Fitting a minibinder to the helical surface of NusB

A protein surface that mixes hydrophobic, aromatic and charged side chains poses a chemical problem: a binder must match its shape while making up for the water it strips from any polar group. The site considered here is such a surface, formed mostly by helices of the transcription antitermination protein NusB from a Chlamydiota bacterium. All structures and binding outcomes described here are computed predictions, and none comes from an assay.

The target sequence is: MSLNQSKFREIVYHFLFARPDSTDEVELLVKSLMHFHKTTKKNVLDAFSRYEKILSQVGKIDEAIQKTSKEYDAERITKAEKVAIELCAYEMLYDAEIPEKVAIAEAIRLTKKYGSKEGAGYVNAIMDTLYHQREAVS

The starting minibinder, 68 residues long, is: EELTEEKKKALERAEKAVERIEKRREEGEEDDDDEDEDELEKIMLFMFDKGRERVKKLFVEVFERYAQ

The predicted pose of the binder on its target:
Amino acid sequence: MSLNQSKFREIVYHFLFARPDSTDEVELLVKSLMHFHKTTKKNVLDAFSRYEKILSQVGKIDEAIQKTSKEYDAERITKAEKVAIELCAYEMLYDAEIPEKVAIAEAIRLTKKYGSKEGAGYVNAIMDTLYHQREAVS
Amino acid sequence: EELTEEKKKALERAEKAVERIEKRREEGEEDDDDEDEDELEKIMLFMFDKGRERVKKLFVEVFERYAQ
């Protein structure tokens, strides 16, 4: 049974949030995600593969996030917000199959789910800025 | 190094959420309220955020009971 895209992103979100750095940690998280989402190991490993692709670009994405967040001055980005932006900025900037409005909407949804409603406006502003400055992130 | 009070409280919350889910299943209730599942998901994020800690294995054991 295939996994819908929203659930798939949630699994990818968990990998990005955790940043597992050993085979044992990956195995524990894979098991937890299989049980929580009531899905197959294959589906979770596909999400892990997506996470690895995102991680390969995350340095560029984080640099852009940091530059953009300085424009908002006194606010510290939370981990929940940062991970949502990392995931969805990757899709917006590097995955031609994902429309930018879908990527922005998903960043907002993930922020509301794993962070707070208050952070969603901040995430929206950062994603919009990243989109309009997208040449600089390539 | 130290297992913090935060982690002990998180494990207690996970255990209680599983107990509530199990009780609802025993009573035959189908409940659209996802509050307990949402709580478990947030605890999972917290437990795996803290790096390589023995608590991750304990949380997995609690979560396996939920899946049963």
């Amino acid at each position: 049974m295939s996994l819908n895209q929203s659930k798939f992103r949630e699994i990818v979100y968990h990998f990005l949030f955790a940043r597992p750095d050993s085979t044992d940690e990956v195995e524990l998280l894979v098991k937890s995600l299989m049980h929580f989402h009531k899905t197959t190991k294959k589906n979770v490993l596909d999400a892990f593969s997506r996470y690895e692709k995102i991680l390969s670009q995350v340095g560029k994405i984080d640099e852009a996030i940091q530059k953009t967040s300085k424009e908002y001055d006194a606010e510290r980005i939370t981990k929940a917000e940062k991970v949502a932006i990392e995931l969805c900025a990757y899709e917006m900037l590097y995955d031609a199959e994902i429309p930018e409005k879908v990527a922005i909407a998903e960043a907002i949804r993930l922020t509301k789910k794993y962070g707070s409603k208050e952070g969603a406006g901040y995430v929206n502003a950062i994603m919009d800025t990243l989109y309009h400055q997208r040449e600089a992130v390539s | 190094e130290e297992l913090t009070e935060e982690k002990k409280k998180a494990l207690e919350r996970a255990e209680k959420a599983v107990e509530r889910i199990e009780k609802r299943r025993e009573e035959g209730e189908e409940d659209d309220d996802d509050e307990d599942e949402d709580e478990l998901e947030k605890i999972m994020l917290f437990m795996f955020d803290k790096g390589r800690e023995r608590v991750k294995k304990l949380f997995v054991e609690v979560f396996e009971r939920y899946a049963q």

The binder meets the target mainly through its second and third helices. Each variant makes one change to the template, meaning the best design so far, and is compared with it.

The first variant is G51N, in the binder loop between those helices, where the glycine only grazes target E25. The change is computed to be unfavorable, and the starting design remains the template. No reliable bound arrangement emerges for the variant, so its contacts cannot explain the result. One possibility is that the loop needs the backbone freedom of glycine.

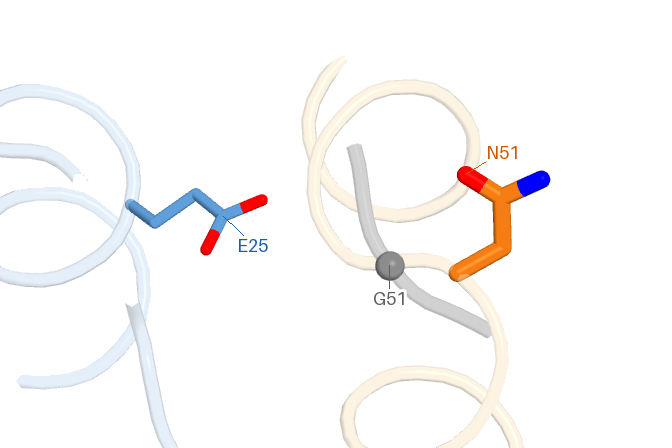
G51N near target E25, with the variant laid onto the earlier design's pose, the old side chain in gray, the new one in orange and the target in blue. These views use one predicted model apiece and draw its polar contacts as dashes; the discussion ignores those that don't recur across predictions.

K56L changes a lysine on binder helix 3 that forms a salt bridge with target E25. This variant comes out ahead in the prediction and becomes the template. The leucine rests against target E25 and L28, and contacts appear elsewhere: binder L40 with target F36, binder F48 with target S32, and binder V60 with target K31. An exposed salt bridge often contributes little because water competes for both charges, so nonpolar packing may be the better use of this position.

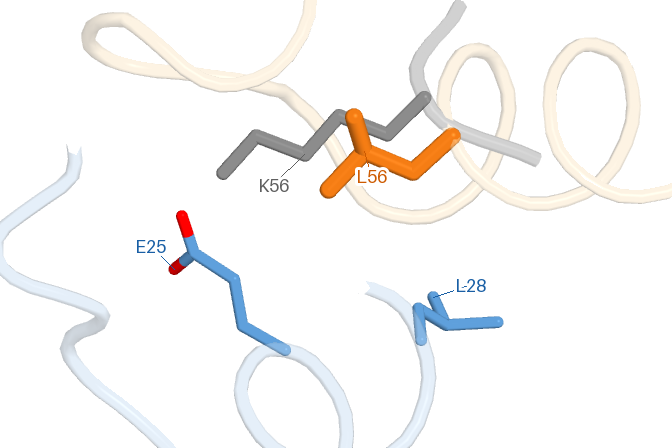
K56L with target E25 and L28.

On binder helix 2, M44E replaces a methionine that lies against target H14, L33 and F36. The result is a large predicted loss, and the variant cannot be placed on the target with confidence. The likely cause is that a carboxylate would have to shed its water in a largely nonpolar recess, with little to repay the cost.

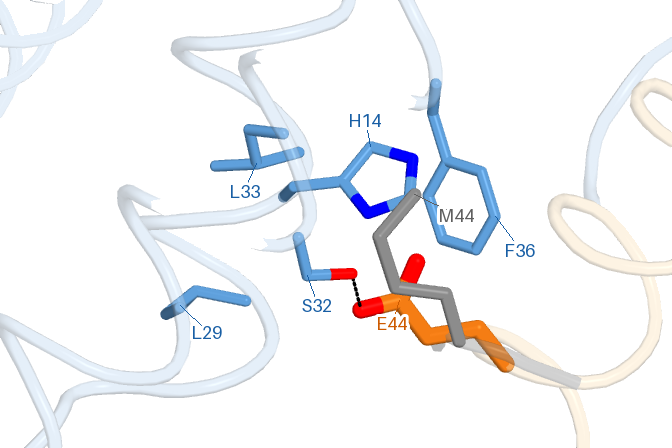
M44E among target H14, L29, S32, L33 and F36.

F48Y adds a hydroxyl to a helix 2 phenylalanine that touches target A18, L29 and S32 in the template. It is expected to reduce affinity. The tyrosine forms a hydrogen bond with target H14 and contacts H14, F17, A18 and L29, while binder D49 loses its packing against target F17. A new hydrogen bond does not guarantee a predicted gain: burying the hydroxyl and disturbing the neighbors may cost more than the bond returns.

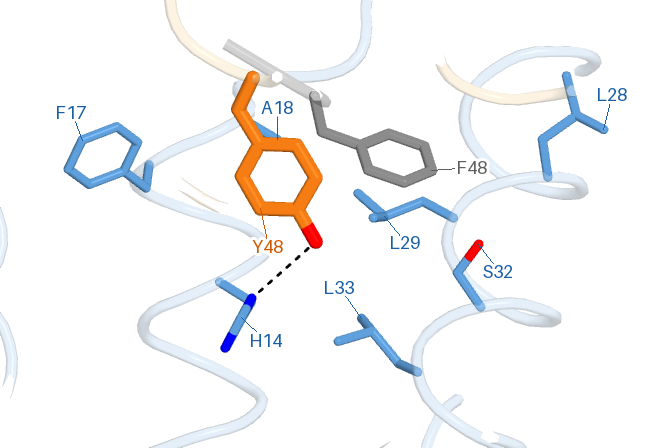
F48Y with surrounding target residues, including H14, F17, A18, L29 and S32.

E64R reverses the charge of a helix 3 residue that leans on target H35. Predicted binding is essentially unchanged, so the template keeps its glutamate. The arginine touches the same histidine, which suggests that the sign of the charge matters little to this contact.

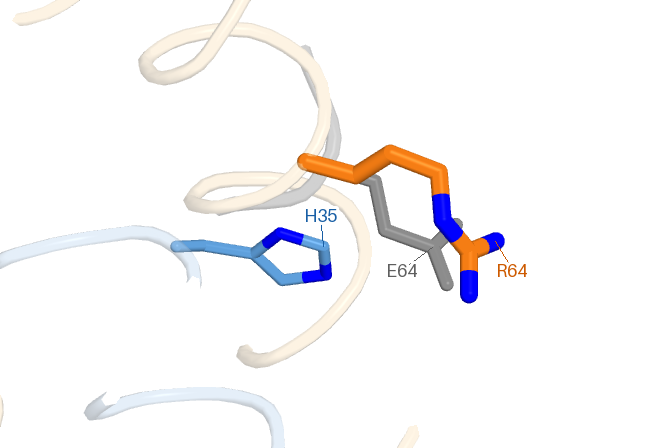
E64R beside target H35.

F48W puts a larger ring system in place of the binder phenylalanine that meets target A18, L29 and S32. The variant comes out behind in the prediction. Tryptophan touches the same residues, so the contacts alone do not explain the difference. Its bulk may fit less comfortably in a space that suits a plain phenyl ring.

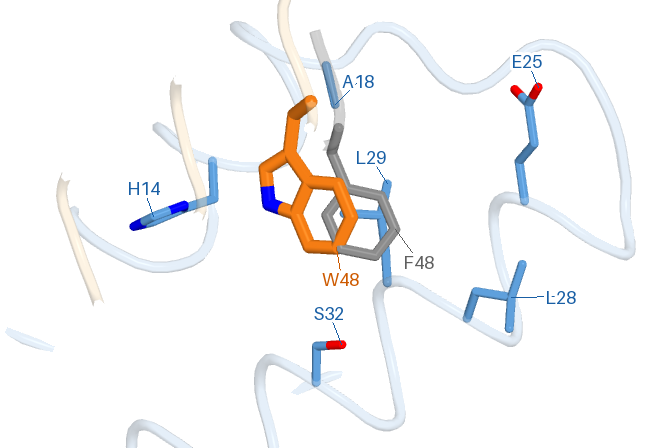
F48W with nearby target residues, including A18, L29 and S32.

E41V changes a glutamate on binder helix 2 that hydrogen bonds to target H14 and Y114 and forms a salt bridge with target K113. The glutamate also lies against the target's H14, F36 and Y114 rings, near the like charge of target E10. The change is computed to be strongly unfavorable, and no dependable model of the complex results. Valine can supply neither hydrogen bonds nor a charge through its side chain, and losing that network probably outweighs any relief from repulsion.

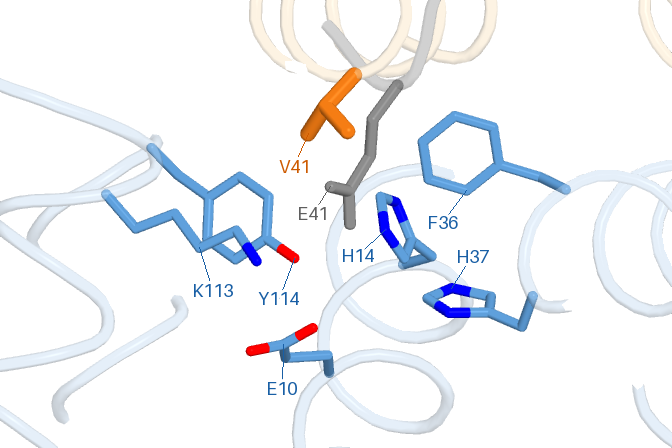
E41V among target E10, H14, F36, H37, K113 and Y114.

L56F enlarges the leucine introduced on helix 3, which contacts target E25 and L28. The outcome is a predicted loss, and leucine stays. Phenylalanine reaches the same partners, leaving no clear explanation in the contacts. Since leucine is favored over both lysine and phenylalanine, the position seems to suit a nonpolar side chain of moderate size.

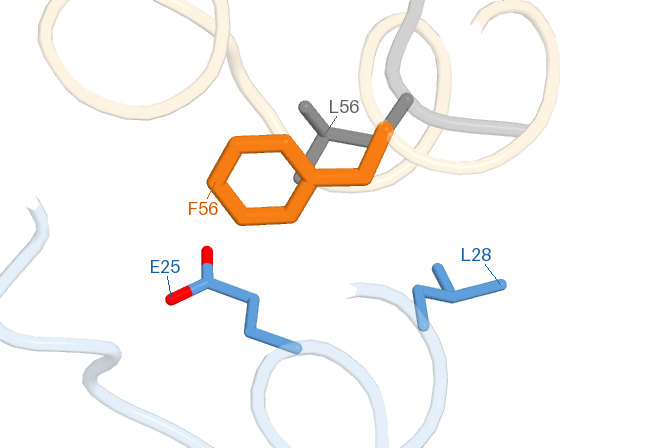
L56F with target E25 and L28.

Also on helix 3, E53R replaces a glutamate that touches target L28 and sits close to the negative charge of target D24. The variant comes out level in the prediction and is not carried forward. Arginine lies against D24 and forms a salt bridge with it, but no longer touches L28. The better charge pairing and the lost packing may roughly cancel.

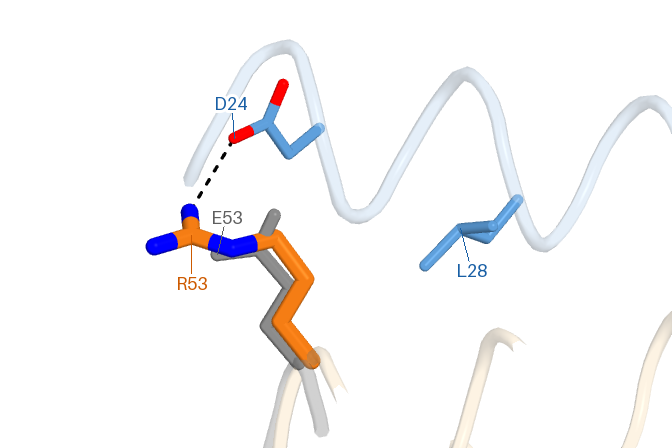
E53R with target D24 and L28.

L45V shortens a helix 2 leucine nestled among target Y13, H14, F17 and Y114. It is expected to reduce affinity sharply, and the variant has no well-defined placement on the target. Valine is still hydrophobic, but it probably cannot reach as far into this aromatic cluster. Its branching next to the backbone also suits a helix less well.

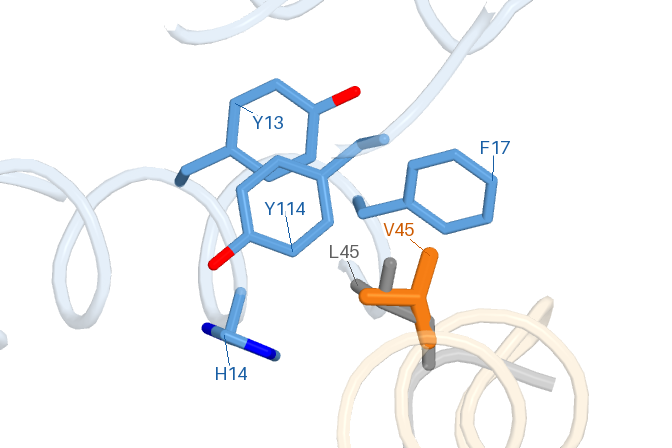
L45V among target Y13, H14, F17 and Y114.

With F48M, a flexible chain replaces the binder ring that contacts target A18, L29 and S32. The change is computed to be unfavorable. Methionine keeps the contacts with A18 and L29 but not the one with S32. Taken with tyrosine and tryptophan, this suggests that the space matches the particular size and flat shape of phenylalanine.

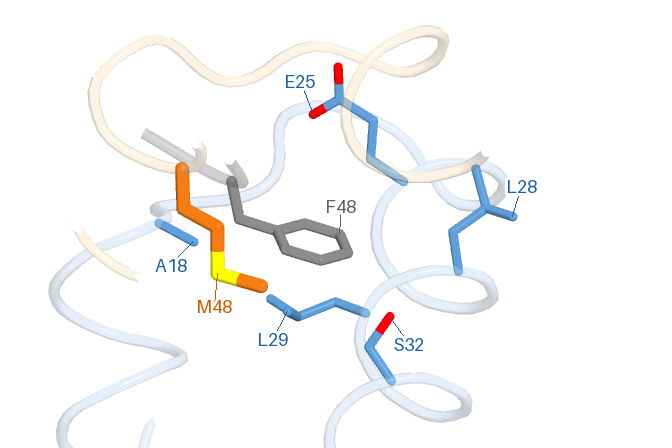
F48M with target A18, E25, L28, L29 and S32.

M44Y introduces an aromatic ring where the binder methionine meets target H14, L33 and F36. This variant falls far behind in the prediction, with no trustworthy bound structure to inspect. Tyrosine is bulkier and stiffer than methionine and, like glutamate, has a polar end. Both results fit a recess that calls for a slender, adaptable, nonpolar chain.

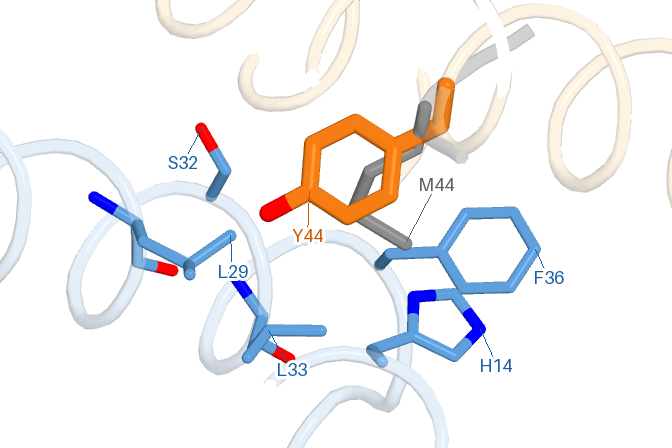
M44Y among target H14, L29, S32, L33 and F36.

L45N substitutes an amide for the binder leucine that touches target Y13, H14, F17 and Y114. A large predicted loss follows, and how the variant would sit on the target is uncertain. Asparagine is polar and valine is nonpolar, yet both fare poorly, so the cluster appears to need the reach of leucine as well as its hydrocarbon surface.

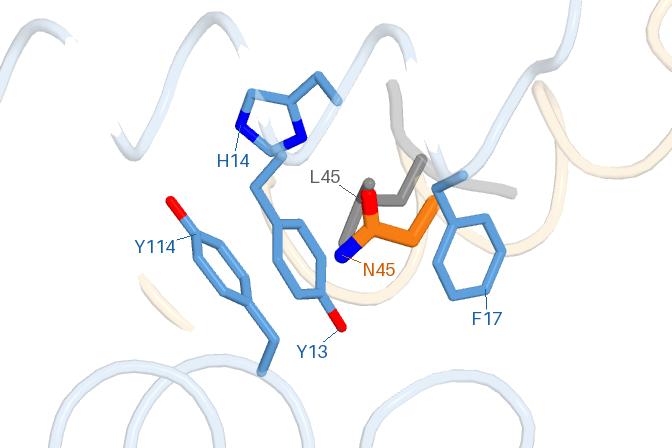
L45N among target Y13, H14, F17 and Y114.

On helix 3, V60S changes a valine in contact with target L28 and K31. The variant comes out behind in the prediction. Serine still touches L28 but loses K31. Being smaller and polar, it probably covers less of the nonpolar surface offered by the leucine and the lysine's carbon chain.

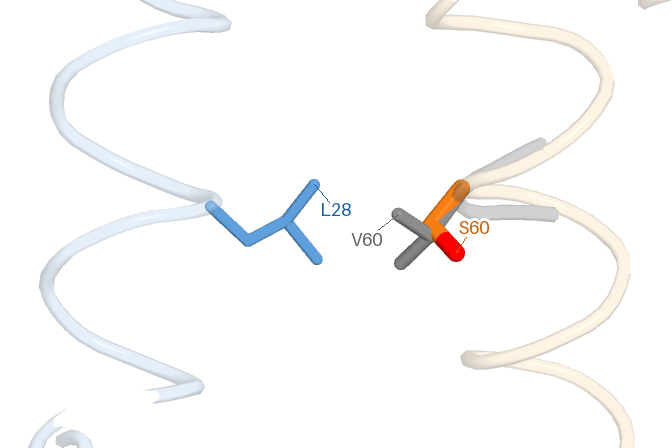
V60S beside target L28, with the old binder laid onto the new pose.

E53M places an uncharged side chain where the binder glutamate touches target L28 and approaches the like-charged target D24. It is expected to enhance affinity, and it joins K56L in the template. Methionine lies along target D24, E25 and L28. Arginine also removes the repulsion but gives up L28, so the advantage of methionine plausibly comes from removing the negative charge while keeping and extending the packing.

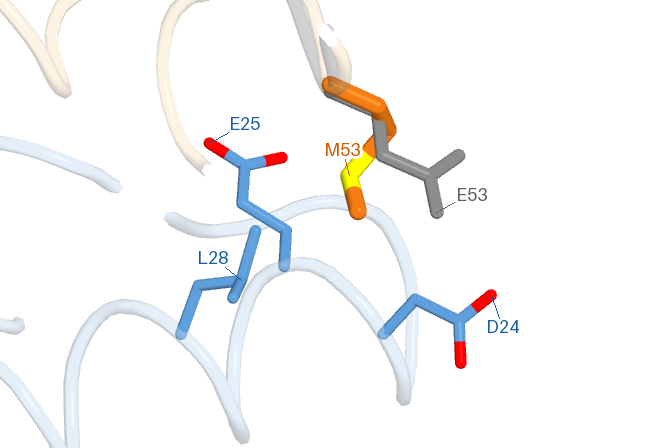
E53M with target D24, E25 and L28.

F63L trims a helix 3 phenylalanine that rests on target S32, H35 and F36. The result is a large predicted gain, and the change is kept. Leucine retains S32 and H35 but no longer touches F36, and binder Y66 loses its contact with target H35. These lost contacts do not explain the improvement. Perhaps the smaller side chain relieves crowding and lets the helix settle more comfortably.

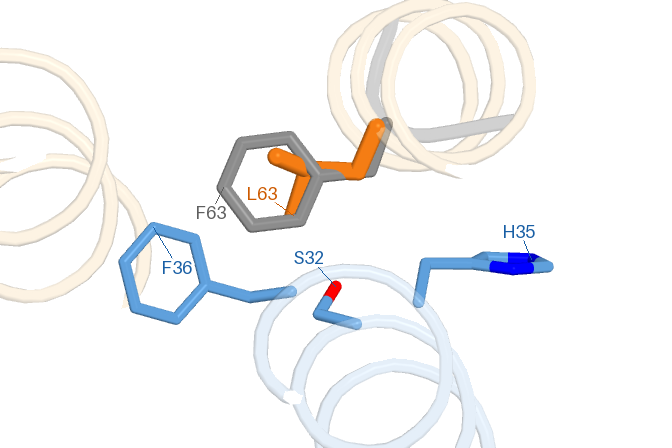
F63L with target S32, H35 and F36.

The best design overall carries E53M, K56L and F63L, all on helix 3. It comes out far ahead of the starting design in the prediction, and its interface is modelled with confidence.

Its sequence is: EELTEEKKKALERAEKAVERIEKRREEGEEDDDDEDEDELEKIMLFMFDKGRMRVLKLFVEVLERYAQ

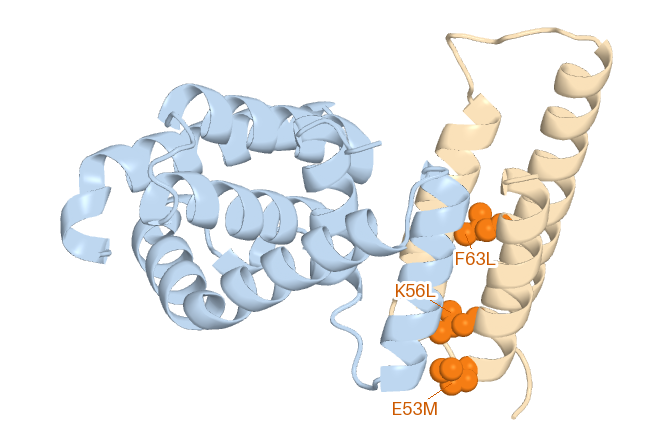
The whole final complex, with the target in pale blue, the binder in pale orange and the side chains changed by E53M, K56L and F63L as orange spheres.

The predictions favor a binder that anchors itself to this target through helix 2. Binder position 41 calls for a glutamate to engage target H14, K113 and Y114. Position 44 suits a flexible methionine against target H14, S32, L33 and F36, and position 45 a leucine among target Y13, H14, F17 and Y114. At position 48, beside target L28, L29 and S32, phenylalanine is preferred to tyrosine, tryptophan and methionine. In the following loop, binder D49 pairs with target K79, although no variant tests its importance, and glycine is preferred to asparagine at position 51.

Along helix 3, the predictions favor nonpolar side chains of moderate size: binder M53, L56 and V60 around target L28, and binder L63 against target S32 and H35. Position 64 accepts glutamate or arginine. They argue against shortening the leucine at 45, removing the polar network at 41, putting polar groups at 44, 45, 48 or 60, and using phenylalanine at 56 or 63. Even beside the acidic target residues D24 and E25, well-fitted nonpolar packing is predicted to serve a binder better than a salt bridge.